# Reading a nanobody interface against a DUF2508 protein, one edit at a time

The target is a DUF2508 domain-containing protein from Kroppenstedtia.

Target sequence: MGLRFFSREKDCKSRFEEIRDEMNATRREWERTKEQLDHLTDPDLVDSAIYRLNSLEKRCVFLMKELKAKEAK

Starting nanobody, the first incumbent, numbered sequentially along the chain: QVQLVESGGGLAKPGGSLRLSCVATGTLFEFMSAGWYRQAPGKDRELVAEITDDGSTNYADSVKGRFTISRDDAKNAVYLQMSDLKSEDTAVYYCNIGPKWLFGVRDDELDYWGQGTRVTVSS

Structure prediction before any mutation:
């Protein structure tokens, strides 16, 4: 007899809440990257951080458009 | 569907106060910058006040010290407290939201506007 209970992922999150969670994670990474950028002096690292910020912003736009598309259905 | 519902407009006397409210549904308001614009008859629409998703505010010079913008992310709402009202504040006030943190890049598809609420300040 198994004596161990697995903590199962019982969250049947709505797509709205999944998008919110992804948005929160993306924003945290954006803030982290912005903080790094504020302390960088090497031109190549500055460029790398700027590209990452742009990538994260596009991810946010994508997620918000996905939400908008589902709300319009 | 994204909807912005404005309220709180109406008639005020000079020196009076009004509080505008805008409630957003169908989007992730907590990630949006929000603002109030106004348009008086025969004039262009102008920014009154804006508040970013992190709480930073910006005001038109003509309303500094008289108007206060605030937000309540739990209620999906942005507010404009208008005090010391003047006749030149007479206009239709519009709520606007969108993801402005994105290096100022706007996406027309994610730029939302309310229907407007009229504010009249009569002497």
């Amino acid at each position: 007899m198994g004596l161990r209970f697995f903590s199962r992922e019982k969250d049947c999150k709505s797509r709205f809440e999944e998008i919110r969670d992804e948005m929160n994670a993306t924003r945290r990474e954006w803030e982290r990257t912005k903080e790094q950028l504020d302390h960088l002096t090497d031109p190549d690292l500055v460029d790398s951080a700027i590209y990452r910020l742009n990538s994260l912003e596009k991810r946010c736009v994508f997620l918000m458009k996905e939400l908008k598309a589902k709300e319009a259905k | 569907q994204v909807q912005l519902v404005e309220s709180g407009g109406g008639l005020a006397k000079p020196g009076g106060s009004l509080r505008l409210s805008c409630v957003a549904t169908g989007t992730l308001f907590e990630f949006m910058s929000a603002g109030w614009y106004r348009q008086a008859p025969g004039k262009d629409r102008e920014l009154v006040a804006e508040i970013t998703d992190d709480g930073s505010t910006n005001y038109a010079d003509s309303v500094k010290g008289r108007f206060t913008i605030s937000r309540d992310d739990a209620k999906n709402a942005v507010y404009l407290q208008m005090s010391d009202l003047k006749s030149e504040d007479t206009a239709v006030y519009y709520c606007n939201i969108g993801p402005k943190w994105l290096f100022g890049v706007r996406d027309d598809e994610l730029d939302y506007w309310g229907q407007g609420t009229r504010v009249t300040v009569s002497s």

Every structure and every binding verdict here is computed by structure prediction; nothing was measured.

## 1. p.Phe103Leu

The candidate changes one residue in the binder's CDR3. Phe103 packs on the target's Glu57. The edit leaves the binder, by prediction, an equally good binder, so the incumbent stays. Leu103 still packs on Glu57, and the binder's Leu102 picks up contact with the target's Cys60. One greasy side chain replacing another probably explains the small effect.

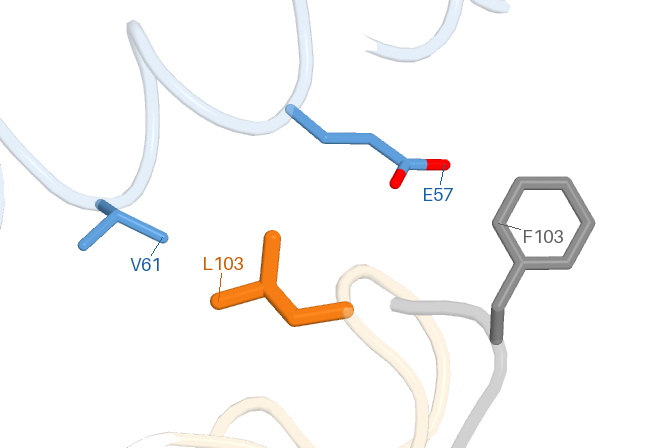
Close-up of p.Phe103Leu, with the old side chain gray, the new one orange, and the target's Glu57 and Val61 blue. Dashes in these pictures mark polar contacts in a single prediction; the discussion ignores those that don't recur across predictions.

## 2. p.Trp101Phe with p.Asp107Lys

Both edits fall in CDR3. Trp101 packs on the target's Trp30 and Cys60, and Asp107 forms a salt bridge with the target's Lys65. The effect of the pair on predicted target engagement is improved relative to the incumbent, and this candidate takes its place. Phe101 now packs on Glu57, Cys60 and Val61. Lys107 touches Val61 but sits near Lys58, which carries the same charge. The smaller aromatic ring may suit its new neighbors, but the edits are not separated, and the contacts don't explain why losing a salt bridge would be tolerated.

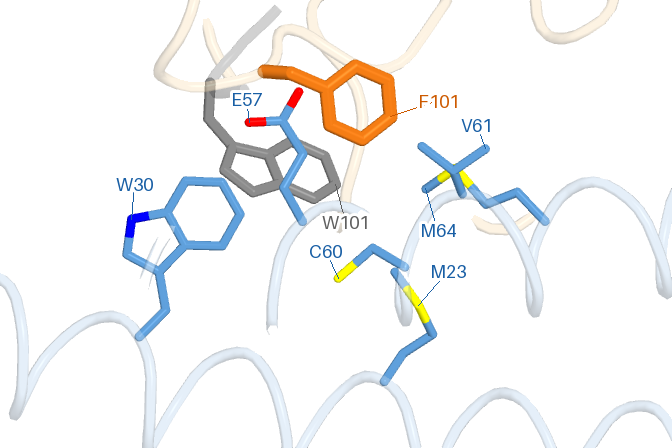
Close-up of p.Trp101Phe beside the target's Met23, Trp30, Glu57, Cys60, Val61 and Met64.

## 3. p.Pro99Leu with p.Phe101Trp

In the incumbent's CDR3, Pro99 packs on the target's Met64, and Phe101 on Glu57, Cys60 and Val61. With this pair on the binder, predicted binding is flat vs. the incumbent, which stays. Leu99 makes only faint contact with Val61 and Met64, while Trp101 returns to Trp30 and Cys60. The binder's Gln1 gains a backbone hydrogen bond to the target's Glu71, but Glu30 loses its backbone bond to Arg27. These gains and losses may roughly cancel.

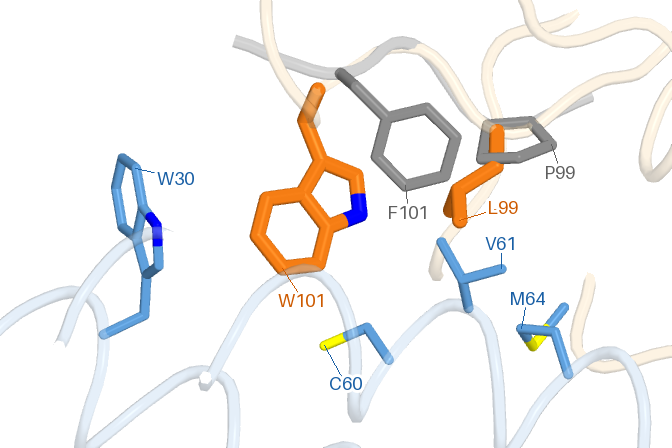
Close-up of p.Pro99Leu and p.Phe101Trp beside the target's Trp30, Cys60, Val61 and Met64.

## 4. p.Phe31His

Phe31, in CDR1, packs on the target's Met23, Asn24 and Arg27. For p.Phe31His against the target, the prediction is unfavorable, and the incumbent stays. His31 keeps all three neighbors and adds a hydrogen bond to Asn24, while the binder's Glu30 loses its backbone bond to Arg27. The more polar ring is probably a poorer match for greasy Met23.

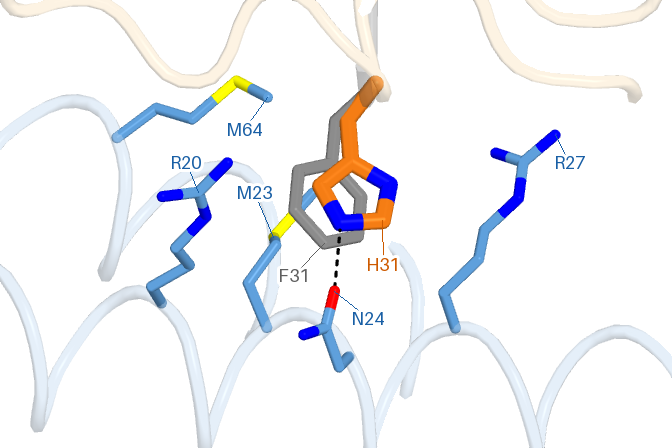
Close-up of p.Phe31His beside the target's Arg20, Met23, Asn24, Arg27 and Met64.

## 5. p.Val105His with p.Glu109Trp

Both edits are in CDR3. Val105 has no steady contact with the target. Glu109 packs on the target's Lys65, forms a salt bridge with it, and makes a backbone hydrogen bond to Lys68. The pair leaves the binder a weaker binder, by prediction, and the incumbent stays. His105 still touches nothing steadily. Trp109 packs on Val61 and Lys65 and keeps the backbone bond, but an uncharged side chain cannot replace the salt bridge, which is a likely part of the loss.

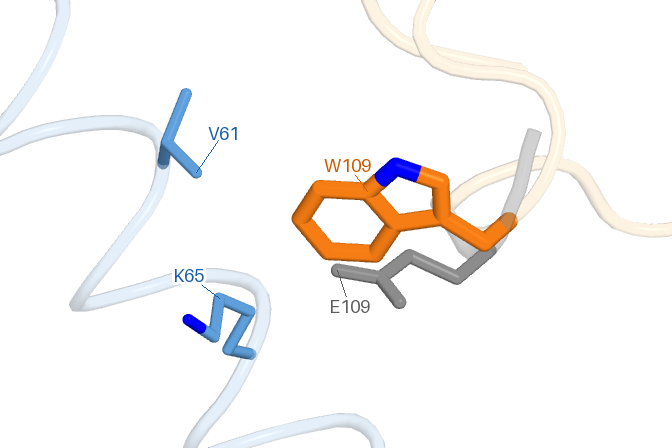
Close-up of p.Glu109Trp beside the target's Val61 and Lys65.

## 6. p.Asp53Glu with p.Leu110Tyr

Asp53, in CDR2, forms a salt bridge with the target's Arg27. Leu110, in CDR3, packs on Val61, Met64 and Lys65. The effect on predicted target engagement is reduced relative to the incumbent, which stays. Glu53 finds no steady partner despite keeping the charge. Tyr110 holds the same three neighbors, but nearby Glu109 loses its packing and salt bridge with Lys65. Two lost charge pairings plausibly account for the drop, though not for each edit's share.

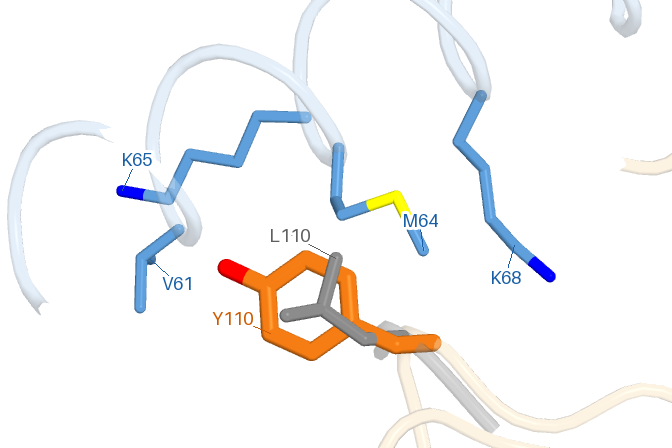
Close-up of p.Leu110Tyr beside the target's Val61, Met64, Lys65 and Lys68.

## 7. p.Phe31Met with p.Leu102Phe

Phe31, in CDR1, packs on the target's Met23, Asn24 and Arg27, and Leu102, in CDR3, on Trp30 and Leu53. With both edits on the binder, predicted binding is down vs. the incumbent, which stays. Met31 keeps its neighbors and adds Arg20, while Phe102 packs on Trp30, Glu57 and Cys60. Glu30's backbone bond to Arg27 disappears. That may contribute, but the contacts largely leave this result unexplained.

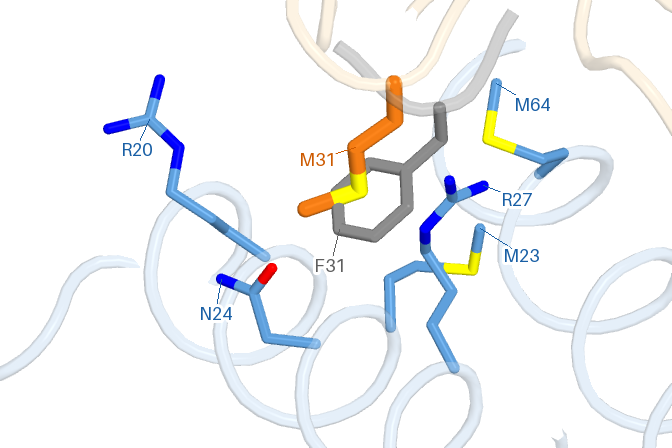
Close-up of p.Phe31Met beside the target's Arg20, Met23, Asn24, Arg27 and Met64.

## 8. p.Leu110Arg with p.Tyr112Val

Two CDR3 residues change. Leu110 packs on the target's Val61, Met64 and Lys65; Tyr112 packs on Lys68 and hydrogen-bonds to Glu71. For this pair against the target, the prediction is strongly unfavorable, and the incumbent stays. The model offers no reliable placement for either new side chain. A charged residue at 110 is probably a poor fit for greasy Val61 and Met64, though Val112's share is unknown.

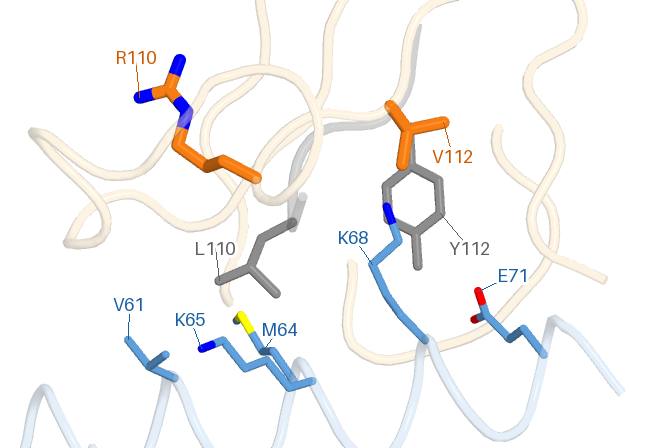
Close-up of p.Leu110Arg and p.Tyr112Val beside the target's Val61, Met64, Lys65, Lys68 and Glu71.

## 9. p.Phe103Glu with p.Asp111Lys

Both edits are in CDR3. Phe103 packs on the target's Asn54, and Asp111 makes a backbone hydrogen bond to Lys68. The pair leaves the binder a weaker binder, by prediction, and the incumbent stays. Lys111 keeps the backbone bond, but Glu103 has no steady contact, even as Leu102 gains packing on Glu57. Swapping a greasy ring for a charge at 103 may be costly, although the edits are not separated.

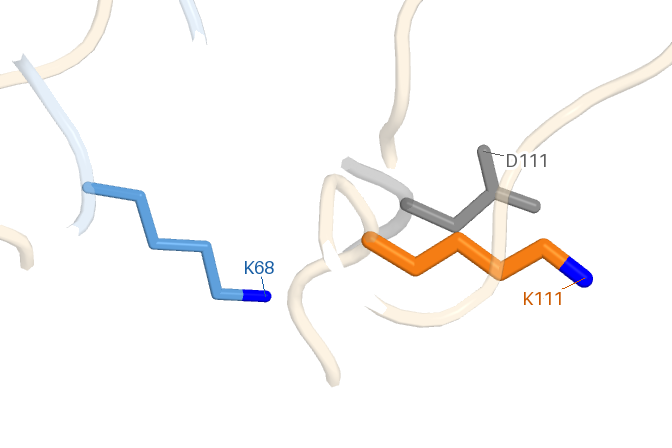
Close-up of p.Asp111Lys beside the target's Lys68.

## 10. p.Pro99Leu

This edit now comes alone, with Phe101 left in place. Pro99, in CDR3, packs on the target's Met64. The effect on predicted target engagement is improved relative to the incumbent, and the candidate replaces it. Leu99 packs on both Val61 and Met64, Leu28 reaches Ile19, and Leu102 gains Glu57 and Cys60. On the other side, Glu30's backbone bond and Asp53's salt bridge, both to Arg27, are lost, as is Phe101's packing on Glu57. The added greasy contact probably outweighs them.

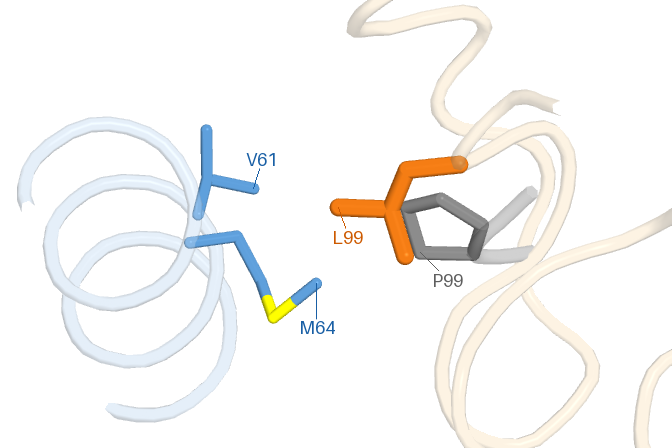
Close-up of p.Pro99Leu beside the target's Val61 and Met64.

## 11. p.Phe31Leu with p.Phe103Gly

In the new incumbent, Phe31 of CDR1 packs on the target's Met23 and Arg27, and Phe103 of CDR3 on Arg27, Trp30 and Cys60. With both edits on the binder, predicted binding is far down vs. the incumbent, which stays. Leu31 packs on Met23, Asn24 and Arg27 and gains a backbone bond to Arg27; Asp53 also regains its salt bridge there. Gly103 touches nothing steadily. Having no side chain to pack with is a likely part of the loss.

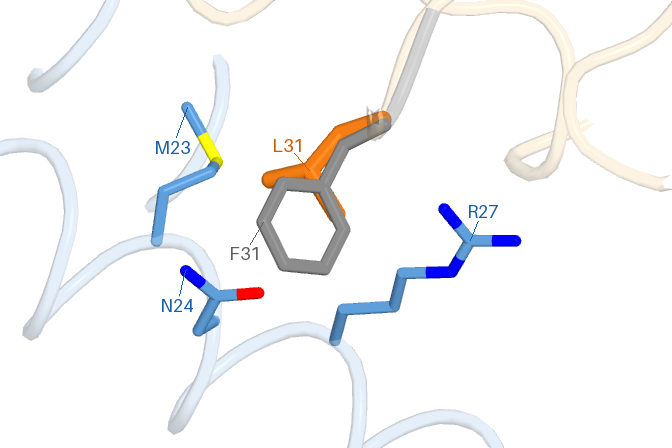
Close-up of p.Phe31Leu beside the target's Met23, Asn24 and Arg27.

## 12. p.Leu99Pro with p.Gly104Leu and p.Lys107Asp

All three edits are in CDR3, and two restore starting residues. Leu99 packs on the target's Val61 and Met64, Gly104 has no steady contact, and Lys107 packs on and forms a salt bridge with Glu57. For the trio against the target, the prediction is favorable, and this candidate becomes the incumbent. The pose shifts. Pro99 keeps only Met64, Leu104 packs on Glu57 and Lys58 with a backbone bond to Glu57, and Asp107 pairs with Lys65. Glu30 and Asp53 recover their bonds to Arg27. Leu104's added packing may help, but no edit can be credited alone.

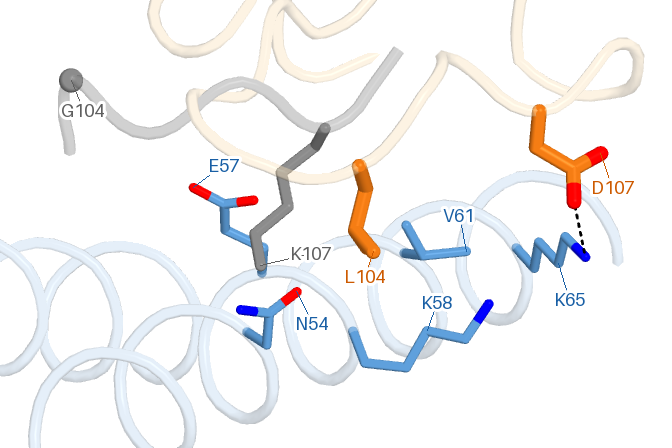
Close-up of p.Gly104Leu and p.Lys107Asp beside the target's Asn54, Glu57, Lys58, Val61 and Lys65.

## 13. p.Leu102Met with p.Glu109Ser

Both are CDR3 positions. Leu102 packs on the target's Trp30 and Lys34 and makes a backbone bond to Glu57. Glu109 packs on and forms a salt bridge with Lys65, with a backbone bond to Lys68. The pair leaves the binder a weaker binder, by prediction, and the incumbent stays. Met102 preserves every contact of Leu102, whereas Ser109 keeps only the backbone bond. Neutral serine cannot pair with Lys65, a probable cause of the drop.

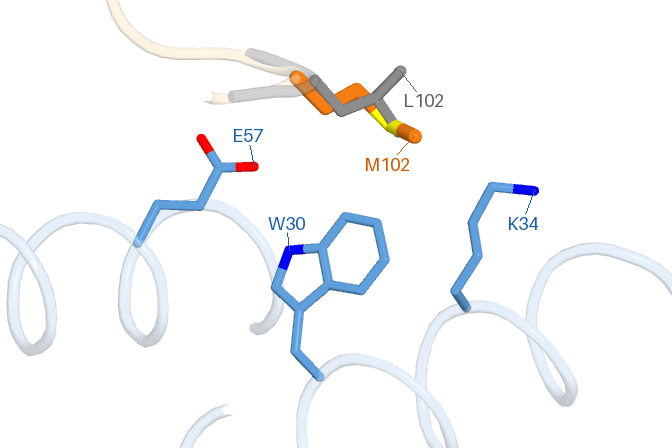
Close-up of p.Leu102Met beside the target's Trp30, Lys34 and Glu57.

## 14. p.Gly26Arg with p.Pro99Met and p.Phe103Lys

Gly26, in CDR1, only grazes the target's Leu67 and Glu71. In CDR3, Pro99 packs on Met64, and Phe103 on Ile50, Leu53, Asn54 and Glu57, with a backbone bond to Glu57. The effect on predicted target engagement is greatly reduced relative to the incumbent, which stays. Arg26 gains a salt bridge with Glu71 and Met99 holds Met64, but Lys103 loses all steady contact. Charged lysine is probably a poor substitute beside greasy Ile50 and Leu53.

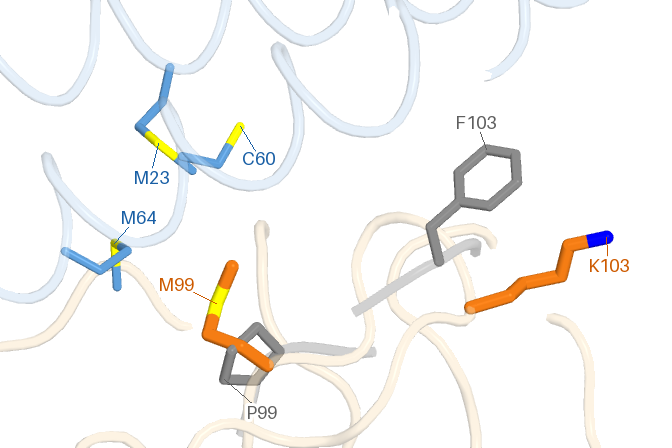
Close-up of p.Pro99Met and p.Phe103Lys beside the target's Met23, Cys60 and Met64.

## 15. p.Leu102Gly with p.Phe103Leu and p.Leu110Asp

All three are CDR3 edits. Leu102 packs on the target's Trp30 and Lys34, Phe103 on Ile50, Leu53, Asn54 and Glu57, and Leu110 on Val61, Met64 and Lys65. Residues 102 and 103 also make backbone bonds to Glu57. With the trio on the binder, predicted binding is far down vs. the incumbent, which stays. Gly102 and Asp110 make only slight contact, and Leu103 keeps just its backbone bond. The combined loss of greasy packing is the likely reason.

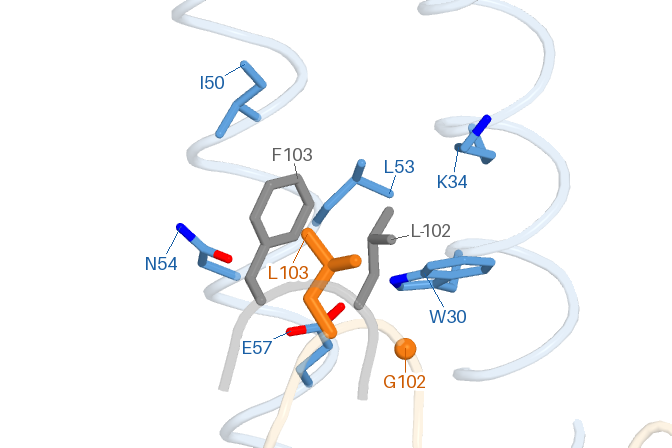
Close-up of p.Leu102Gly and p.Phe103Leu beside the target's Trp30, Lys34, Ile50, Leu53, Asn54 and Glu57.

## 16. p.Glu30Ser

Glu30, in CDR1, forms a salt bridge with the target's Arg20 and a backbone bond to Arg27. For p.Glu30Ser against the target, the prediction is unfavorable, and the incumbent stays. Ser30 has no steady contact and the pose shifts. The binder's Thr27 gains hydrogen bonds to Glu71, but Leu28 lets go of Phe16 and Arg20. Neutral serine cannot replace the charge pairing with Arg20, which probably matters.

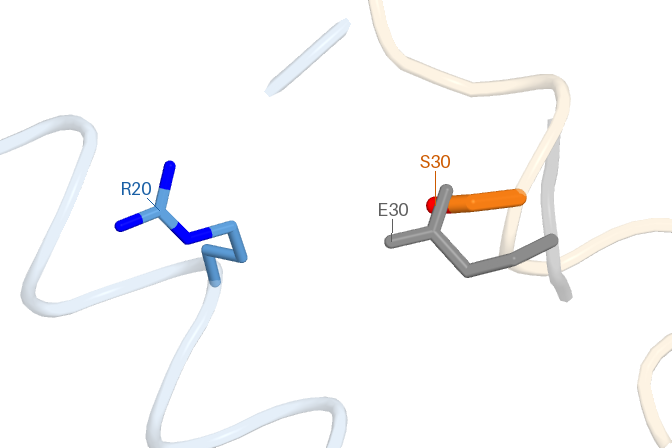
Close-up of p.Glu30Ser beside the target's Arg20.

## 17. p.Leu28Ile

Leu28, in CDR1, packs on the target's Phe16, Arg20, Met23 and Leu67. The edit leaves the binder a weaker binder, by prediction, and the incumbent stays. Ile28 keeps every neighbor except Met23. The two side chains are equally greasy but differently shaped, so the lost contact may be the cost.

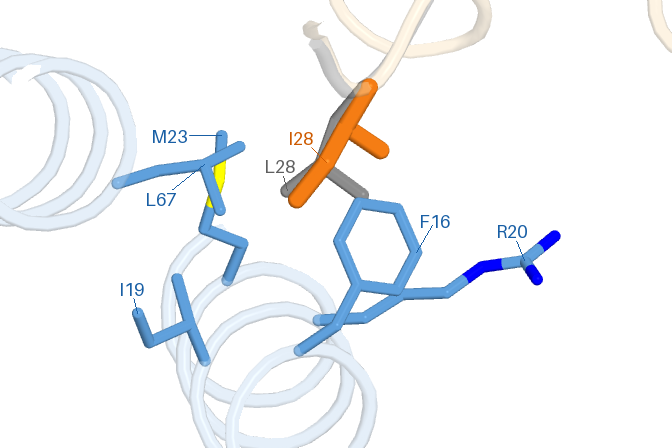
Close-up of p.Leu28Ile beside the target's Phe16, Ile19, Arg20, Met23 and Leu67.

## 18. p.Leu28Glu

The same leucine, with the same four target neighbors, is exchanged for an acid. The effect on predicted target engagement is greatly reduced relative to the incumbent, which stays. Glu28 gains a salt bridge with Arg20 and still packs on Phe16 and Leu67, but it sits near like-charged Glu71. Backbone bonds from Gln1 to Glu71 and from Glu30 to Arg27 are lost. A negative charge is probably unwelcome in this greasy, partly acidic spot.

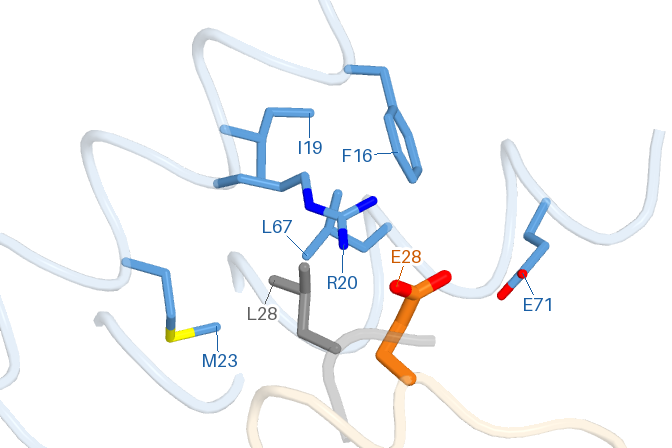
Close-up of p.Leu28Glu beside the target's Phe16, Ile19, Arg20, Met23, Leu67 and Glu71.

## 19. p.Phe31Gln with p.Leu102His

Phe31, in CDR1, packs on the target's Met23, Asn24 and Arg27. Leu102, in CDR3, packs on Trp30 and Lys34 and makes a backbone bond to Glu57. With both edits on the binder, predicted binding is far down vs. the incumbent, which stays. Neither new side chain can be placed with confidence. Polar groups replacing greasy ones at both positions are a likely reason.

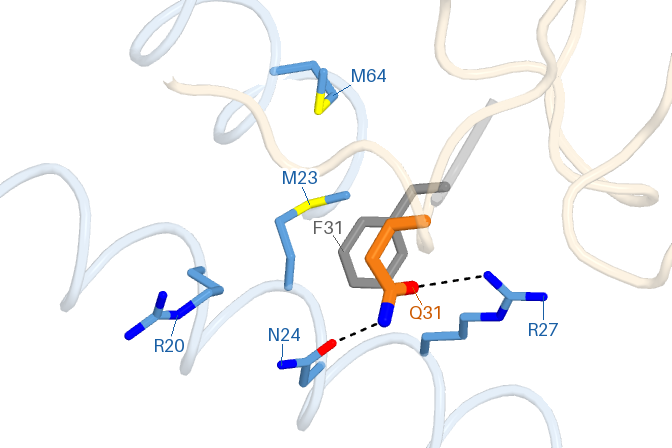
Close-up of p.Phe31Gln beside the target's Arg20, Met23, Asn24, Arg27 and Met64.

## The overall best design

The best design is the candidate from trial 12. It differs from the start by p.Trp101Phe and p.Gly104Leu, and is predicted to be a far stronger binder. Its modelled interface is held with moderate confidence.

Final sequence: QVQLVESGGGLAKPGGSLRLSCVATGTLFEFMSAGWYRQAPGKDRELVAEITDDGSTNYADSVKGRFTISRDDAKNAVYLQMSDLKSEDTAVYYCNIGPKFLFLVRDDELDYWGQGTRVTVSS

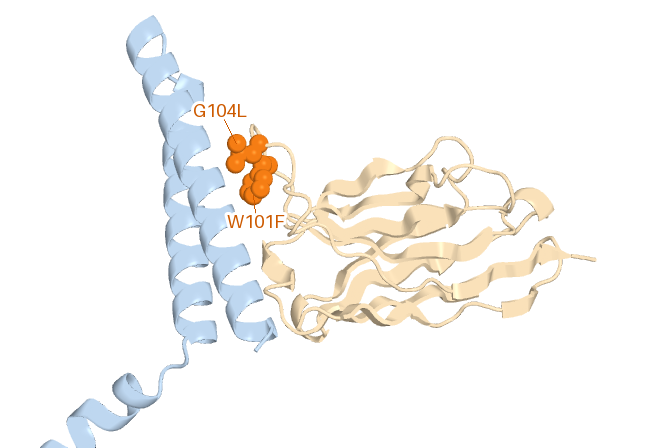
The whole final complex, with the target pale blue, the binder pale orange, and the side chains that differ from the start as orange spheres.

## What this target wants from a binder

In CDR1, the predictions favor leucine at 28, against the target's Phe16, Arg20, Met23 and Leu67; isoleucine is weaker and glutamate far weaker. They favor an acid at 30 to pair with Arg20, and phenylalanine at 31, where histidine alone is worse and methionine, leucine and glutamine fare badly in company.

In CDR3, a greasy residue looks best at 102, 103 and 110, though most of that evidence comes from combined edits. Leucine at 103 was harmless in the starting design, but that may not carry over to the final one, where Phe103 has more contacts. Phenylalanine at 101 seems preferable to tryptophan: Leu99 helped beside Phe101 but not beside Trp101. Leucine at 104 arrived with the last improvement, but was never tested alone.

For charge, the predictions favor acids facing the target's basic residues: Asp53 toward Arg27, and Glu109 toward Lys65. Both rest on combined edits. Positions 99 and 107 stay open, since opposite changes each accompanied a gain.

What to avoid is charge at 28, 103 or 110, and the loss of side-chain packing at 102 and 103. A new contact is no guarantee either: Arg26 and Glu28 each gained a salt bridge in candidates predicted to be far weaker.